# Side-chain replacements in an antibody Fv against TsaE

A loop tyrosine, bracketed in sequence by small residues, marks the site studied here on TsaE, a tRNA threonylcarbamoyladenosine biosynthesis protein from Gemmatimonadota. The structures are models, so every effect on binding is a prediction rather than a measurement.

Target sequence: MPVAELTRDELVAWGRALGGRATGGAVITLSGDLGAGKTTLVQAIAAGLGVRDDVTSPTYGIAHRYESPRGPIWHFDLYRLRSAAELPQVGLDDALRSGGVVLIEWPEVAESSLPPSRVALRLEHMPGDVAKRRLHWTGAEA

Starting Fv: VH: QVQLQQSGPGLVKPSGTLSLTCAVSGASITSKVILSWVRQSPGRGLEWIGGIILYESPHYSPSLKSRVTMSVDQPKNQFSLHLTSVTAADTAVYYCAREEGRDEYWGQGTLVTVSS VL: DIQLTQSPSSLSVSVGDRVTITCRASQAIFLNLAWYQQKPGKAPKLLLYAYGILESGVPSRFSGSGSGTDFTLTISSLQPEDFATYYCQHLGDVSFFGGGTKVEIK

Numbering is sequential along each chain. H: and L: mark the antibody's heavy and light chains, and unprefixed residues are the target's. The tyrosine is Y60. The site also includes a loop carrying Y79, R80 and R82, a strand from A63 to R65, and the helical residues E86, Q89 and V90. Each round is compared with the working design, the best so far, which is initially the starting Fv.

## Round 1: H:R102->F/L:N32->W

Computed binding goes down sharply, and no reliable pose emerges. In the working design, H:R102 in CDR-H3 lies against R80 and R82 and forms a salt bridge with E86, while L:N32 in CDR-L1 hydrogen-bonds to the I62 and A63 backbone. Aromatic rings are probably poor substitutes in these polar roles.

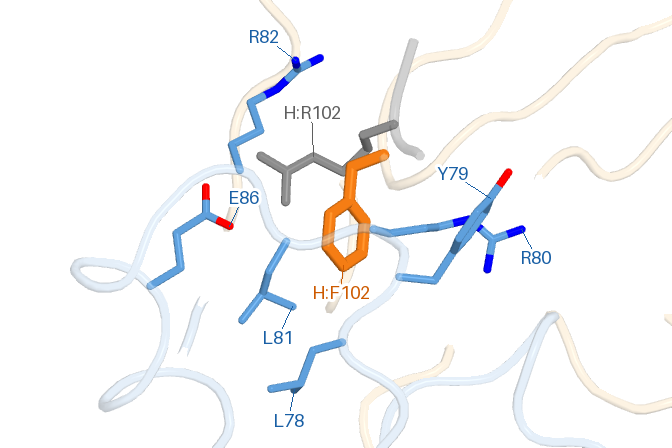
H:R102->F, overlaid on the earlier design's pose near R80, R82 and E86, with the old side chain gray, the new one orange and target residues blue. Only one of the repeated predictions is pictured each time, with dashes for its possible hydrogen bonds; the text goes by what most predictions agree on, which may be fewer bonds.

## Round 2: H:I52->L/H:E99->D

This pair is predicted to be very harmful and cannot be placed with confidence. H:I52 in CDR-H2 only grazes Y60, whereas H:E99 in CDR-H3 forms a salt bridge with R80. Aspartate keeps the charge but may be too short to reach.

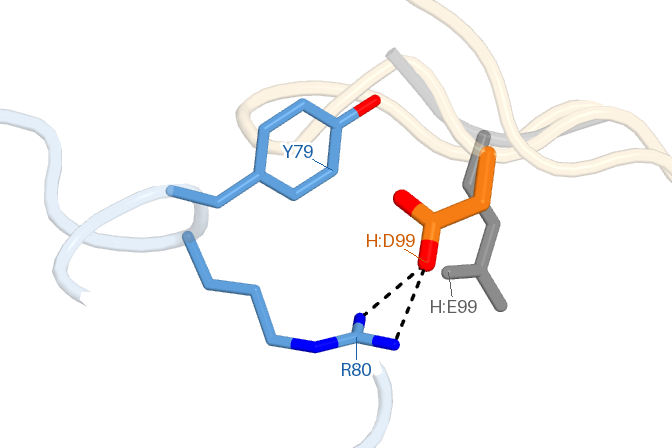
H:E99->D beside Y79 and R80.

## Round 3: H:S31->L/L:A50->M

The variant underperforms in silico. Leucine in CDR-H1 trades the serine's hydrogen bond to D33 for packing against D33 and H125. Methionine in CDR-L2 reaches I62, L81, Q89 and V90, but L:F30 loses H64 and W74. The added packing apparently does not offset these losses.

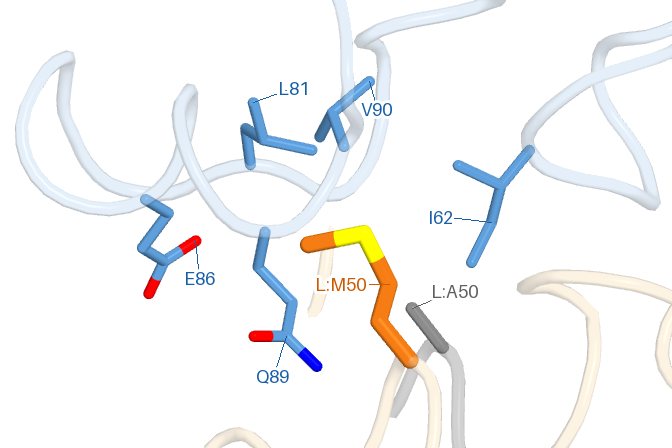
L:A50->M among I62, L81, Q89 and V90.

## Round 4: H:V33->I/L:L31->R

Computed binding is essentially unchanged, and the working design stays. H:V33 and its replacement both sit at the fringe of the interface. In CDR-L1, arginine gives up the leucine's packing on I62 and A63, keeps V90 and forms a salt bridge with D94. H:K32 meanwhile loses its salt bridge with D33, so gains and losses may cancel.

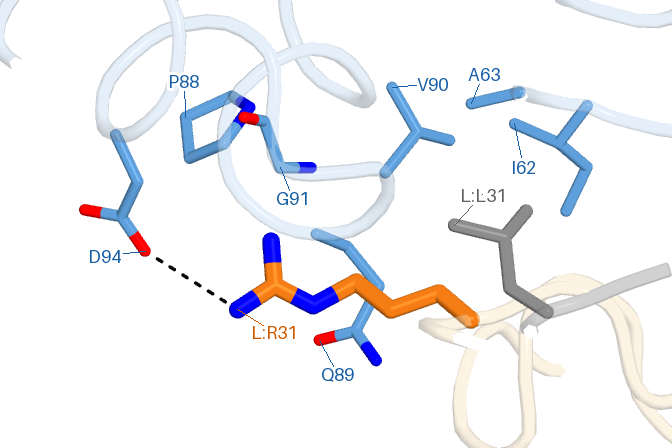
L:L31->R with I62, A63, V90, G91 and D94.

## Round 5: L:L31->S/L:G92->A

These replacements are predicted to strengthen binding, and both enter the working design. Serine stays against V90 and hydrogen-bonds to its backbone, while alanine in CDR-L3 remains marginal to Y60 and G61. L:A50 and L:Y51 now engage Q89, although H:S31 loses its hydrogen bonds to D33 and L34. The small polar side chain may let the light chain settle against the helix.

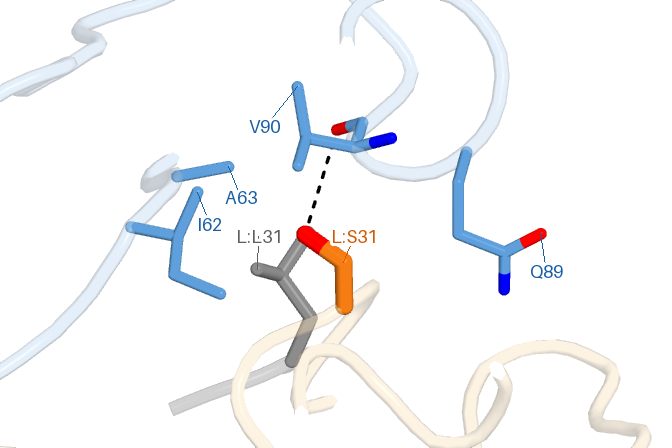
L:L31->S near I62, A63, Q89 and V90.

## Round 6: H:G51->R/H:R102->Q

By the model, this variant is far less likely to bind, and its pose is uncertain. Neutral glutamine cannot reproduce the salt bridge from H:R102 to E86. Arginine also adds considerable bulk in CDR-H2, where glycine just brushes Y60. Either change could be responsible.

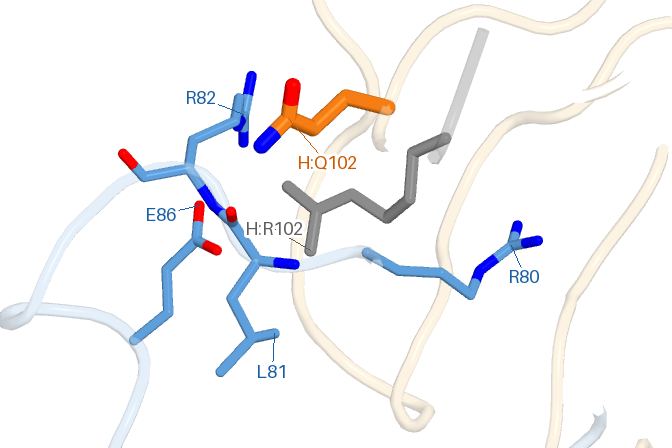
H:R102->Q with R80, L81, R82 and E86.

## Round 7: H:R102->G/L:D93->E

Computed binding drops steeply. Glycine gives up the E86 salt bridge and the packing against R80 and R82. In CDR-L3, glutamate keeps Y60 and exchanges a hydrogen bond to T56 for one to the S57 backbone. The missing arginine seems the likelier cause.

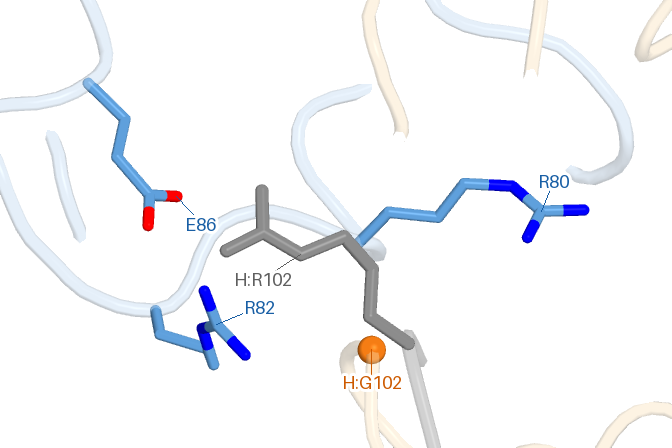
H:R102->G beside R80, R82 and E86.

## Round 8: H:S31->N/L:G52->N

The two asparagines are predicted to weaken binding. Their own contacts barely change: H:N31 still rests on L34, and L:N52 in CDR-L2 only skims Q89. However, L:A50 and L:Y51 both lose Q89, suggesting that their loop shifts when its flexible glycine is replaced.

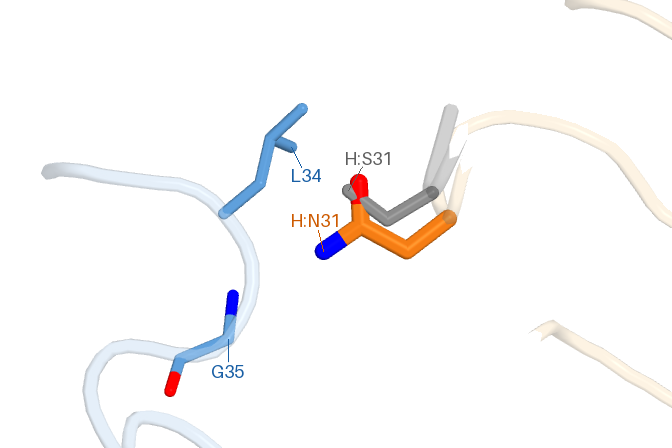
H:S31->N next to L34 and G35.

## Round 9: H:R102->F/L:Y49->R

This combination underperforms badly in silico. Phenylalanine retains only packing against R82. The framework residue L:Y49, which lay on I62 and R80, becomes an arginine that pairs with E86 and hydrogen-bonds to the R80 backbone, close to the like charge of R82. Supplying the salt bridge from here evidently does not make up for the lost packing.

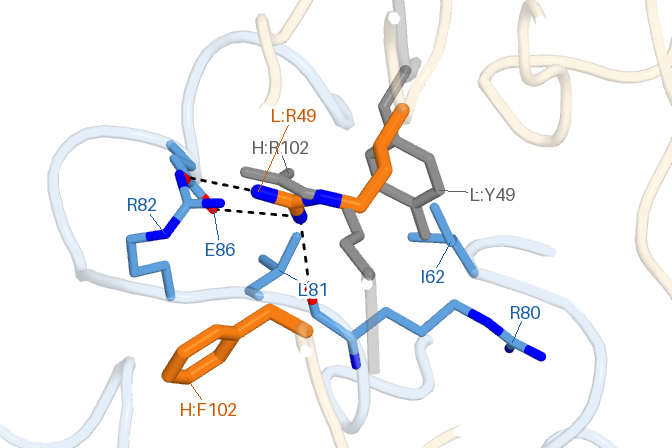
H:R102->F/L:Y49->R with I62, R80, R82 and E86.

## Round 10: H:S31->T/L:F30->I

The model predicts much weaker binding. Threonine loosens the contact with L34. Isoleucine in CDR-L1 touches A63 instead of R65 and W74, and L:A50 and L:Y51 again lose Q89. Both new side chains branch next to the backbone, which may fit these loops poorly.

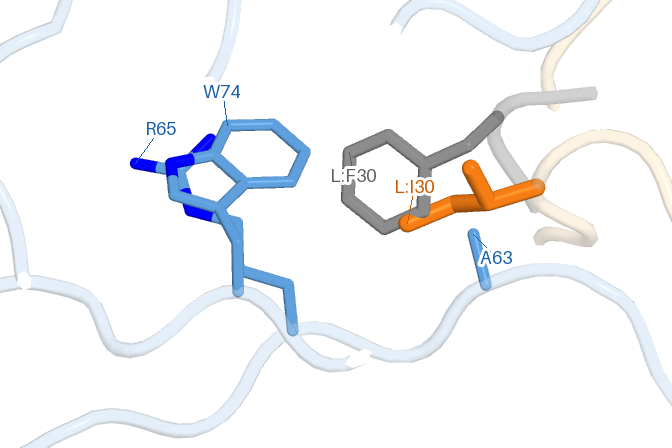
L:F30->I near A63, R65 and W74.

## Round 11: H:I52->V/H:R102->K

Computed binding goes down. Valine, like isoleucine, scarcely meets Y60. Lysine keeps the positive charge and touches R82, but loses R80 and the E86 salt bridge, while L:S31 loses its hydrogen bond to V90. Charge alone appears insufficient without arginine's reach and flat guanidinium group.

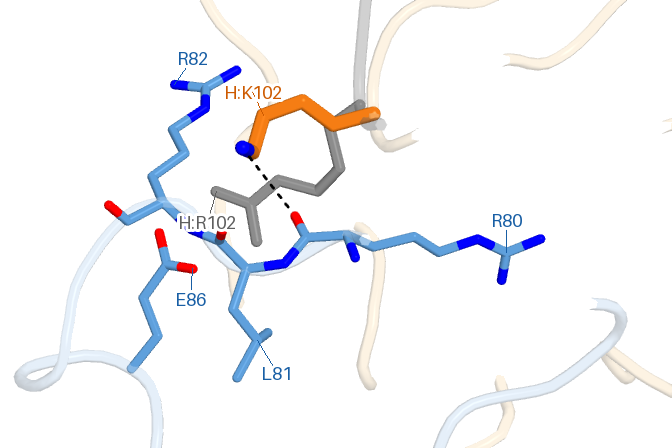
H:R102->K with R80, L81, R82 and E86.

## Round 12: H:G101->R/L:I53->L

The variant outperforms the working design in silico and replaces it. Glycine in CDR-H3 offered only a backbone hydrogen bond to Y79. Arginine packs against that residue, hydrogen-bonds to its backbone and uses its own backbone to bond with R82, though H:K32 loses a hydrogen bond to Y79. Leucine in CDR-L2 preserves the packing on E86 and Q89, so the arginine is the more plausible source of the gain.

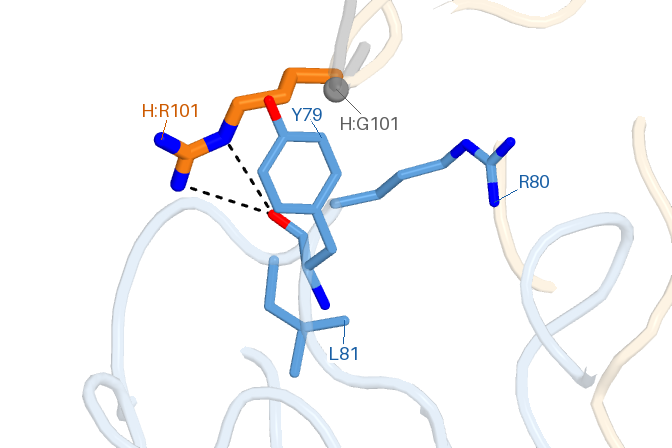
H:G101->R beside Y79, R80 and L81.

## Round 13: H:E99->A/L:S31->K

The predicted harm is large. Alanine removes the salt bridge and packing with R80, and lysine touches V90 without the serine's hydrogen bond. H:D103 also loses its salt bridge with R82. Since a long basic residue was tolerated at L:31 in round 4, the lost glutamate is the stronger suspect.

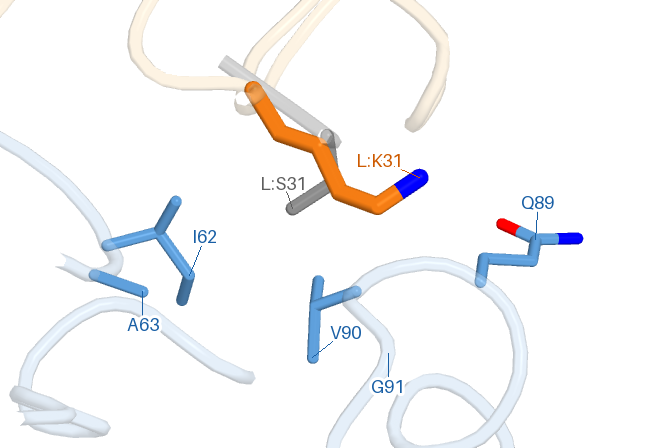
L:S31->K near A63, Q89, V90 and G91.

## Round 14: L:F30->L/L:S95->R

Computed binding goes up, and both replacements are carried forward. Leucine leaves W74 and lies along A63, H64 and R65, a strand that isoleucine reached only at A63. In CDR-L3, serine had no lasting contact, whereas arginine packs against Y60 and hydrogen-bonds to its backbone. These gains appear to outweigh the new arginine's closeness to the like charge of R80.

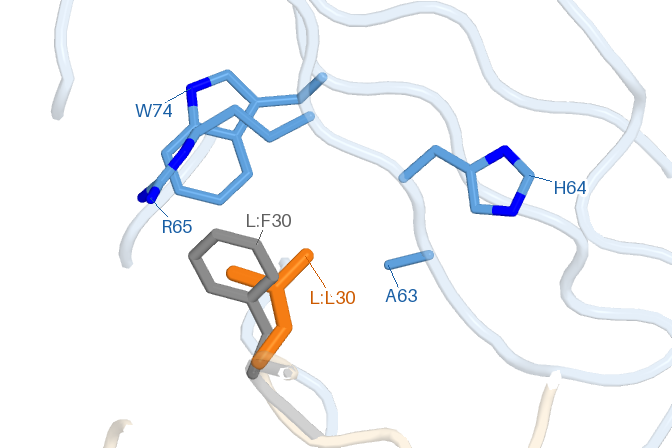
L:F30->L with A63, H64, R65 and W74.

## Round 15: L:N32->D/L:R95->T

The model makes this variant less likely to bind. Aspartate keeps the hydrogen bonds to the I62 and A63 backbone and adds packing on G61 and I62. Threonine makes no stable target contact, and H:I52 loses its backbone hydrogen bond to Y60. The looser hold on Y60 probably matters, although the added negative charge may contribute.

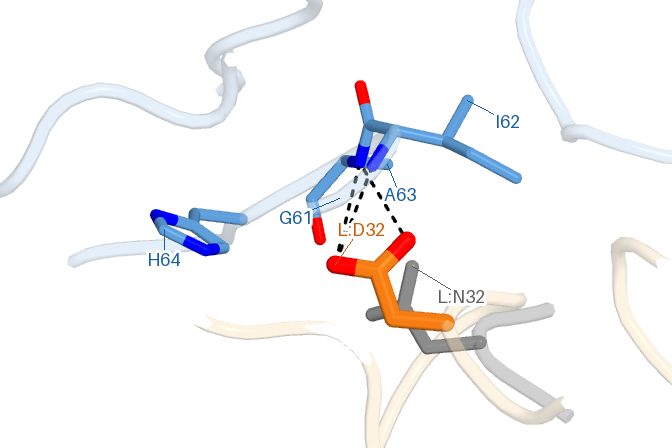
L:N32->D alongside G61, I62, A63 and H64.

## The final design and the target's preferences

The best design overall comes from round 14 and carries H:G101->R/L:F30->L/L:L31->S/L:I53->L/L:G92->A/L:S95->R. Its modelled interface is confident, and it far outperforms the starting Fv in silico.

Final Fv: VH: QVQLQQSGPGLVKPSGTLSLTCAVSGASITSKVILSWVRQSPGRGLEWIGGIILYESPHYSPSLKSRVTMSVDQPKNQFSLHLTSVTAADTAVYYCAREERRDEYWGQGTLVTVSS VL: DIQLTQSPSSLSVSVGDRVTITCRASQAILSNLAWYQQKPGKAPKLLLYAYGLLESGVPSRFSGSGSGTDFTLTISSLQPEDFATYYCQHLADVRFFGGGTKVEIK

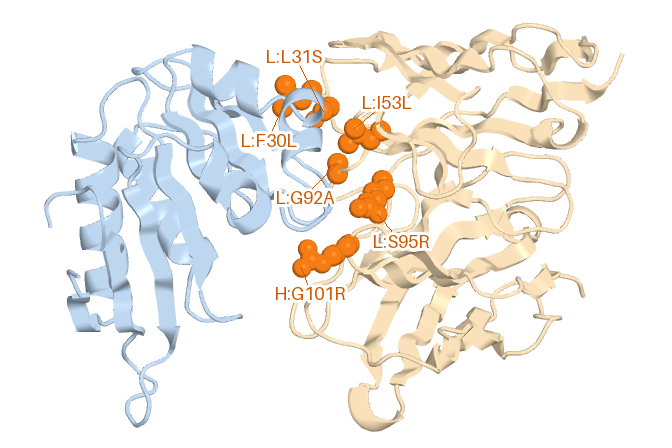
The final complex, with the target pale blue, the binder pale orange and side chains that differ from the start as orange spheres.

Because every round changes two residues, preferences at single positions remain inferences. Around the loop from Y79 to R82, the predictions favor long charged side chains: glutamate at H:99 for R80, arginine at H:101 against Y79, and arginine at H:102 lying over R80 and R82 to reach E86. L:E55 supplies a further acidic partner for R82.

At Y60, they favor packing combined with backbone hydrogen bonds, provided by arginine at L:95 and by CDR-H2. The adjoining stretch from I62 to R65 suits asparagine at L:32 for its backbone and leucine at L:30 for packing, with L:Y49 and L:L91 covering I62. At the helix, the favored arrangement is a small hydrogen-bonding residue at L:31 beside V90, with L:A50, L:Y51 and L:L53 against Q89.

The predictions argue against replacing H:R102, even with lysine, shortening H:E99, or disturbing CDR-L2's hold on Q89. Enlarging H:S31 also accompanies weaker computed binding each time it is tried.